# A minibinder against a VapC45 PIN-like domain

The target is a VapC45 PIN-like domain-containing protein from Cyanophyceae.

Target sequence: MSQEETTVFFLDENLLGKQIAESLKASGVRVEMLSDHFPKQTPDVEWLAEVGRRGWLVLSRDTSVGINIPEAIQVAQGNVKMFALVMGNAPRAELMRDIVNAIPKMERFAQSHPAPFIAKVYPLGKVKKWQDRNKLMKTLRQFAP

Starting binder: SKKEEIKKKKRLFFEVINKVNKARRIIRNPKMSKSKKKKARKQYKKYYREFKKLAKEIKKLKQ

Backbone model:
Amino acid sequence: MSQEETTVFFLDENLLGKQIAESLKASGVRVEMLSDHFPKQTPDVEWLAEVGRRGWLVLSRDTSVGINIPEAIQVAQGNVKMFALVMGNAPRAELMRDIVNAIPKMERFAQSHPAPFIAKVYPLGKVKKWQDRNKLMKTLRQFAP
Amino acid sequence: SKKEEIKKKKRLFFEVINKVNKARRIIRNPKMSKSKKKKARKQYKKYYREFKKLAKEIKKLKQ
């Protein structure tokens, strides 16, 4: 099947860095940036829902998403597959290298785990489950209509 | 009724979540001014407190 060739990573270039996004694109990774798809004032709940519907994988520099319940709820509402980069303070070259190394692992993780989820990406490109579908949907069901 | 009260509180809950997350996005944006970030931190603290209060109220009503 050729679905792996259509994997799209989505990121907010204001948080992750435009230079990282452009470098990933130059290395052959299909990357889409927030400002190219959504107006400046688009609420997070709206663009997360659209990204989740498109099946795009979200790269986030914010490792606190799984701890910040309001953000985790919006990930769950959007049915989003999110990868949180633990090495957020690393120099750009090191961060880029770790992301590139993680690409095939993130793709395999996304293929084997149903949305929504939040997974962590560690140095050397290791990918670990953090908030899986069961946990996120339990949180959402507690509060959803 | 109790079901209508839960539905109303859930609507308010998600409105507050949107405000918390909007404020946090401003705080975390390096392009935002210190003045805007300071205002957003006050809003974040206020709405996070409201979020926790509503979460407890909804949980209690569903017991």

Every structure and every verdict on binding here comes from computational prediction, with nothing measured.

## The helix faces around target P70 and F143

Problem: Our first parent is the starting binder. On its second helix, Y44 grazes target N68 and K59 grazes target Q142. How does a Y44T, K59V design stack up against it in predicted binding?

Solution: Far behind. The prediction cannot settle on a bound arrangement, and such faint contacts do not explain why. Threonine and valine both branch at the beta carbon and may make the helix less stable.

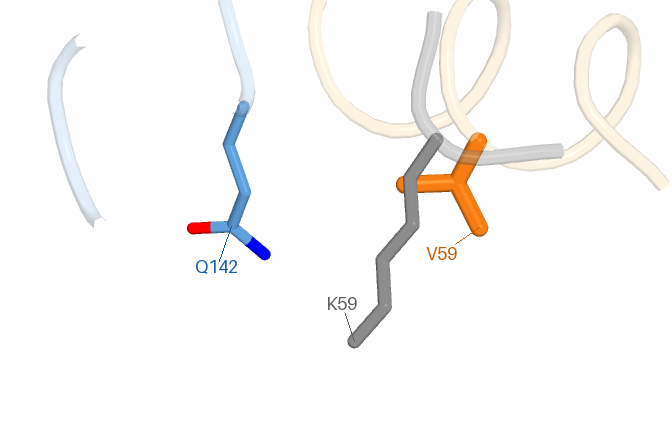
K59V near target Q142, with the variant laid onto the parent's pose; old side chains are gray, new ones orange and target residues blue. Here and below, any dashes link polar atoms that lie close in one sampled model; the description keeps to bonds found in a majority of the models.

Problem: Binder V20, on the first helix, rests against target P70, while K59 brushes Q142. Do V20I and K59Q reduce predicted binding?

Solution: Yes, they reduce it. I20 still meets P70, and Q59 hydrogen-bonds to the Q142 backbone. However, binder K10 and F14 lose touch with target F143, which may outweigh the new bond.

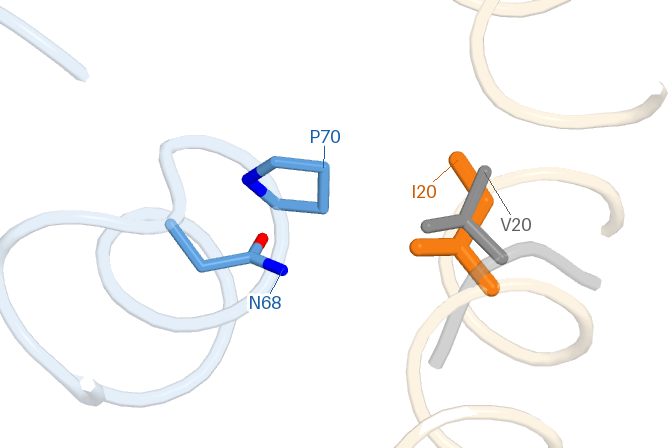
V20I with target N68 and P70.

Problem: Binder I17 nestles among target P70, I73 and Q74, and binder F51 covers I69 and P70. Suppose we swap in I17Y and F51V. Would the model call that an upgrade?

Solution: No, a steep downgrade, with no reliable placement of the binder. Enlarging one side chain while shrinking the other probably spoils the fit around P70, though we cannot separate their effects.

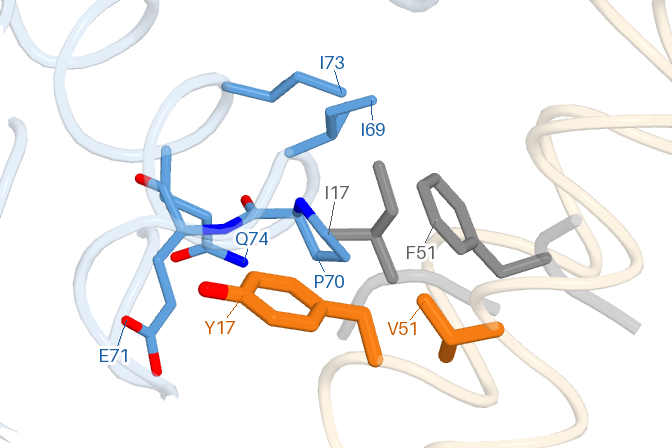
I17Y and F51V with target I69, P70, E71, I73 and Q74.

Problem: I17L on its own is a subtler change to the side chain facing target P70, I73 and Q74. Should it go into an affinity-maturation round?

Solution: No, it is predicted to undermine binding badly. L17 reaches the same residues, but binder F14 loses target I73 and F143. Leucine is just as large and greasy as isoleucine, so the position of the branch seems to matter, perhaps through its effect on neighbors.

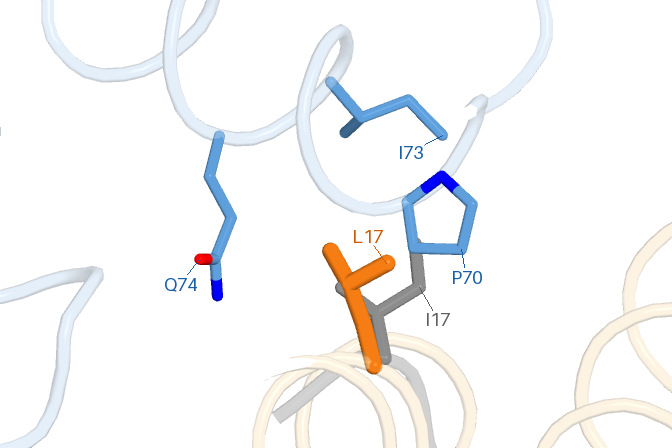
I17L with target P70, I73 and Q74.

Problem: Binder F13 lies against target I73 and F143, and binder R25 forms salt bridges with D12 and D44. Where does F13W with R25Y stand against the parent?

Solution: Behind it in predicted binding. W13 keeps its partners and adds A144, but binder K10 and F14 both lose F143. Y25 hydrogen-bonds to target D12 and touches L15, yet a neutral ring cannot replace the charge pairing. Either crowding or lost charge could be responsible.

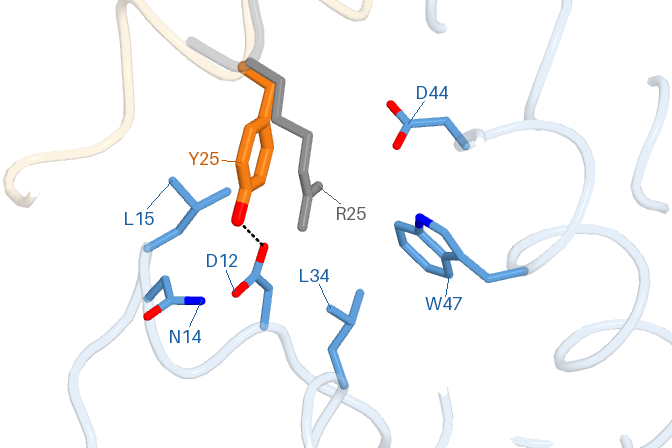
R25Y with target D12, N14, L15, L34, D44 and W47.

Problem: The ring of binder F51 spans target I69 and P70. Does F51M weaken modelled binding?

Solution: Yes, it does. M51 holds on to P70 but lets go of I69. A flexible chain probably covers this nonpolar patch less well than a broad, flat ring.

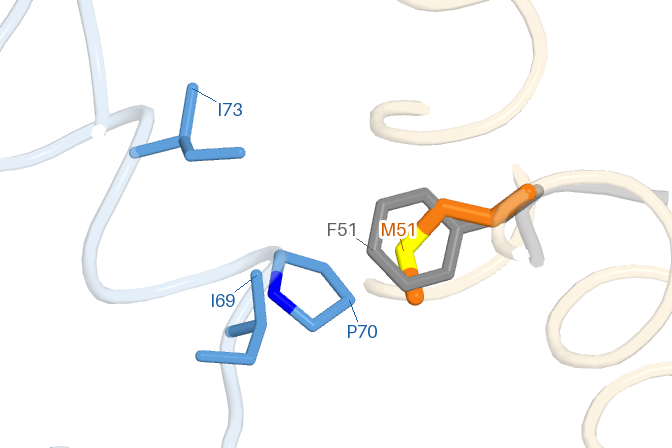
F51M with target I69, P70 and I73.

## The target's T63 loop and C-terminal tail

Problem: Binder R28 leans on target D62 and forms a salt bridge with it. Imagine reversing its charge with R28D. Is that an upgrade?

Solution: Yes, a predicted upgrade, and this design becomes the parent. D28 touches and hydrogen-bonds to target T63. Binder R24 trades its bonds to D62 and S64 for contact with V65, and binder Y44 bonds to N68. A short hydrogen-bond acceptor seems to suit this loop better, even at the cost of salt bridges.

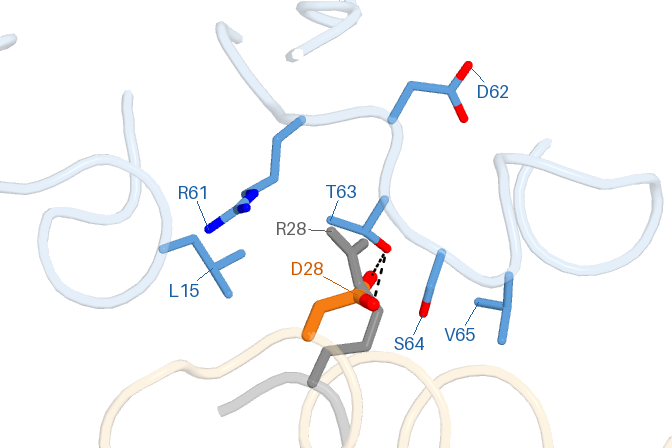
R28D with target L15 and residues R61 through V65.

Problem: Binder K10 touches target F143 and A144 and bonds to the A144 backbone. Binder N21 meets P70 and Q74, hydrogen-bonding to Q74 and to the backbone of P70 and E71. Do K10F and N21M belong in the maturation round?

Solution: Yes, they boost predicted binding greatly, and both enter the parent. F10 spreads across target Q77, L140, F143, A144 and P145, while M21 lies along E71. Burying nonpolar surface plausibly repays the lost hydrogen bonds, which must compete with water anyway. The credit belongs to the pair.

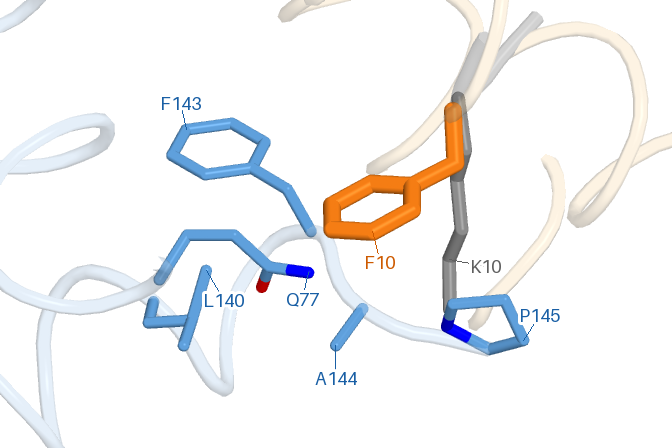
K10F with target Q77, L140, F143, A144 and P145, the old binder laid onto the new pose.

Problem: In this parent, binder D28 hydrogen-bonds to target T63 and S64, and binder Y48 sits against P70. How does D28S with Y48L compare?

Solution: It falls far behind in the prediction. S28 only skims target L15 and T63, while L48 still reaches P70. Serine may be too short to hold the loop, though removing the ring at 48 could also hurt.

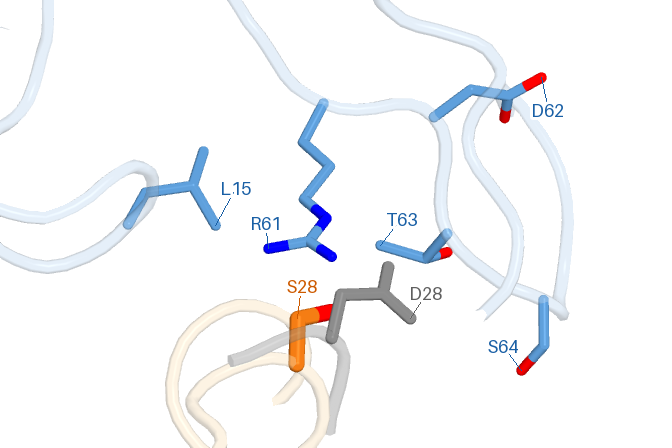
D28S with target L15 and residues R61 through S64.

Problem: Binder M21 contacts target E71. Binder K62 lies by Q142 and F143 and bonds to the A144 backbone. Are M21A and K62R expected to reduce binding?

Solution: Yes, sharply. A21 still touches E71, and R62 bonds to the backbone of Q142 and A144, but binder F13 loses I73 and F10 loses L140. Alanine buries much less surface than methionine, one possible cause in this double mutation.

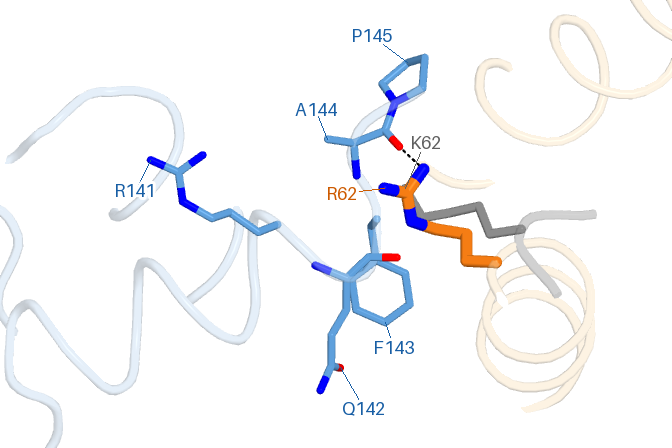
K62R with target residues R141 through P145.

## The acidic patch and the central ridge

Problem: Binder R25 pairs with target D12 and D44 and touches L15, while binder F51 meets I69, P70 and I73. Suppose we introduce R25N and F51H. Would predicted binding improve?

Solution: No, it drops a long way, and no convincing complex emerges. Asparagine lacks arginine's charge and reach, and histidine brings polar atoms to a greasy patch. Either could loosen the binder's hold.

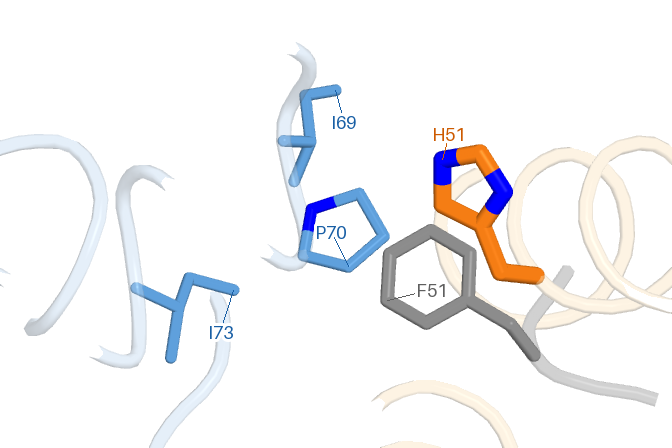
F51H with target I69, P70 and I73.

Problem: Binder I17 contacts target P70, I73 and Q74, and binder D28 bonds to T63 and S64. Should we take I17L and D28Y forward together?

Solution: No, they appear to undermine modelled binding severely. L17 loses I73, and Y28 touches T63 without the hydrogen bonds. Since I17L fared badly alone, we cannot say how much harm the tyrosine adds.

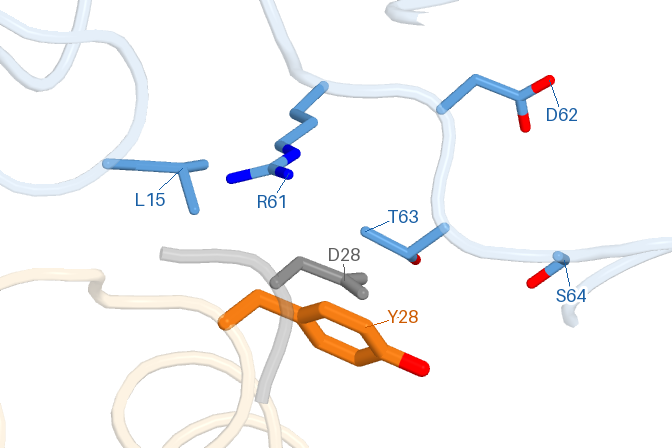
D28Y with target L15 and residues R61 through S64.

Problem: Binder F13 and A55 both touch target F143, and F13 also meets I73. How does F13Y with A55W measure up to the parent?

Solution: Far below it in predicted binding, with no trustworthy docked structure. Tryptophan may not fit where alanine sat, and the tyrosine hydroxyl may be unwelcome among nonpolar neighbors.

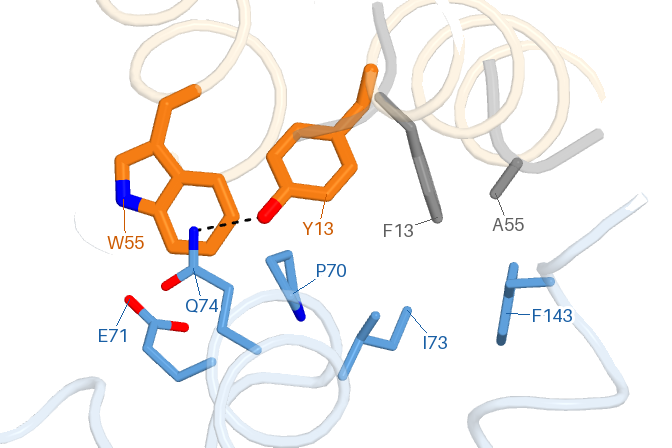
F13Y and A55W with target P70, E71, I73, Q74 and F143.

Problem: Binder N18 hydrogen-bonds to the backbone of target D44. Does N18V lower predicted binding?

Solution: Yes, it lowers it. V18 touches target V45 but has no side-chain group that can hydrogen-bond. With only one mutation in play, this suggests that position 18 prefers a polar residue.

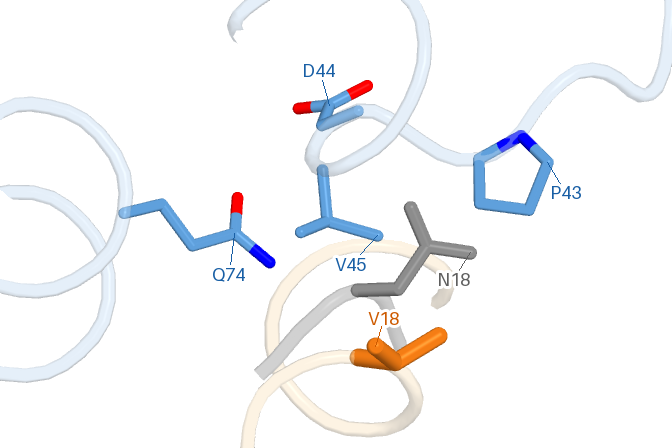
N18V with target P43, D44, V45 and Q74.

Problem: Binder F14 reaches target V45, I73 and Q77, and binder M21 lies against E71. Say we swap in F14Q and M21K. Is that an upgrade?

Solution: No, the model sees a major downgrade. Q14 barely reaches Q77, while K21 meets target D44, E71 and Q74 and forms a salt bridge with D44. That bridge apparently cannot make up for replacing two nonpolar side chains with polar ones.

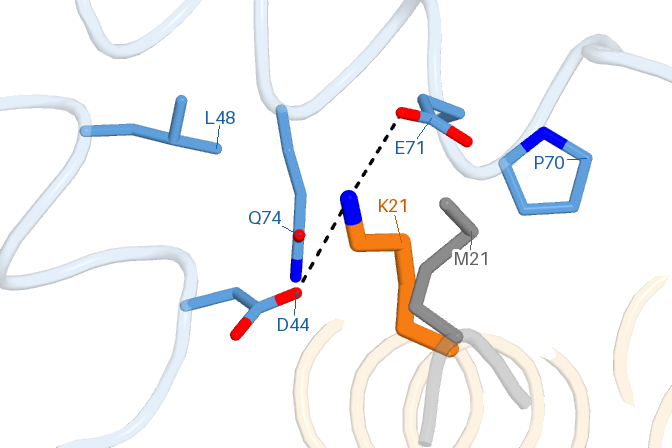
M21K with target D44, L48, P70, E71 and Q74.

## The rim and the nonpolar contacts

Problem: Binder A23 has no consistent target contact. Binder R24 bonds to the backbone of target R61, touches T63 and forms a salt bridge with E71. Should A23Y and R24K go into the maturation round?

Solution: Yes, they raise predicted binding, and the parent takes both. K24 keeps the E71 bridge and lies against V65, while Y23 makes no lasting contact either. Binder N18 gains a bond to Q74, M21 reaches P70, and Y44 bonds to N68. Lysine may let the helix seat better, but we cannot rule out an indirect contribution from Y23.

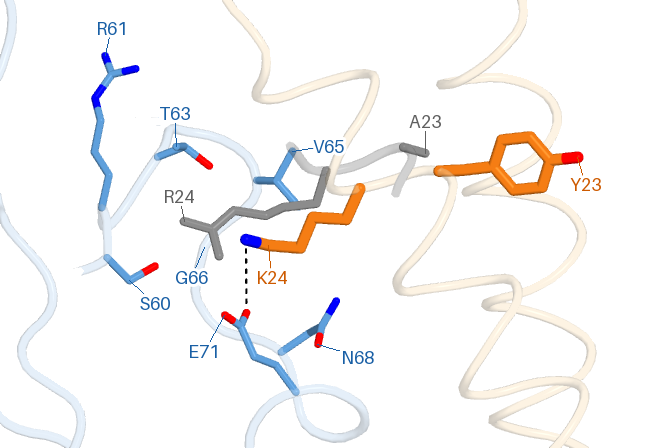
R24K and A23Y with target S60, R61, T63, V65, G66, N68 and E71.

Problem: F51Y adds only a hydroxyl to the binder ring that covers target I69 and P70. How does this design stack up against the parent?

Solution: Far behind in predicted binding. The binder adopts a different pose, with Y51 touching target P43 and bonding to Q74 and the D44 backbone. The original nonpolar site probably accommodates a hydroxyl poorly.

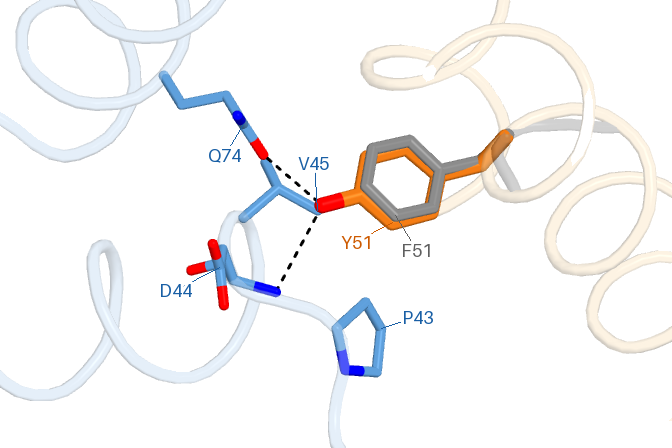
F51Y with target P43, D44, V45 and Q74, the old binder laid onto the new pose.

Problem: Binder F10 now covers target F143, A144 and P145, and binder K59 lies against F143. Do F10D and K59R reduce predicted binding?

Solution: Yes, they reduce it. R59 keeps F143, but D10 retains only P145, and binder I58 loses F143. A small, charged side chain likely covers this nonpolar tail poorly, although R59 may share the blame.

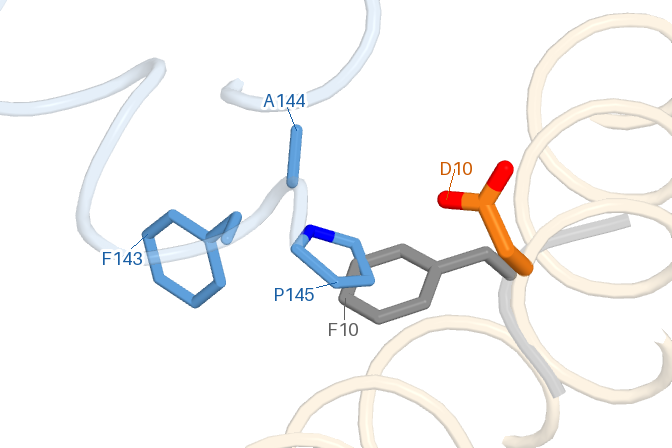
F10D with target F143, A144 and P145.

## The whole interface

The best design carries K10F, N21M, A23Y, R24K and R28D. Its interface is confidently modelled, and it is predicted to bind far better than the starting binder.

Final binder: SKKEEIKKKFRLFFEVINKVMKYKRIIDNPKMSKSKKKKARKQYKKYYREFKKLAKEIKKLKQ

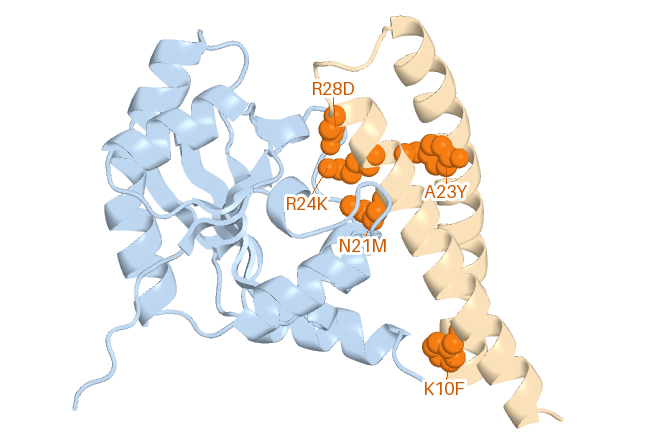
The final complex, with the target pale blue, the binder pale orange and side chains that differ from the start shown as orange spheres.

What does this target want from a binder? The predictions favor close nonpolar cover of two regions. Target I69, P70 and I73 take binder F13, I17, V20, M21, Y48 and F51, while the tail around F143 takes F10, F13, A55 and I58. Single mutations give the clearest lessons here: isoleucine over leucine at 17, and phenylalanine over methionine or tyrosine at 51.

Around this core, the predictions favor well-placed polar groups. Binder N18 bonds to target Q74, and the short, acidic D28 bonds to T63. Positive charges on binder K24 and R25 meet target E71 and the D12, D44 pair respectively, while binder K62 bonds to the tail's backbone.

The predictions argue against polar groups on the nonpolar patches and against a nonpolar residue at 18. Less certainly, because the evidence comes from paired mutations, they discourage extra bulk at 13 and 55, shrinking or charging M21, and removing the charge at 25 or 28.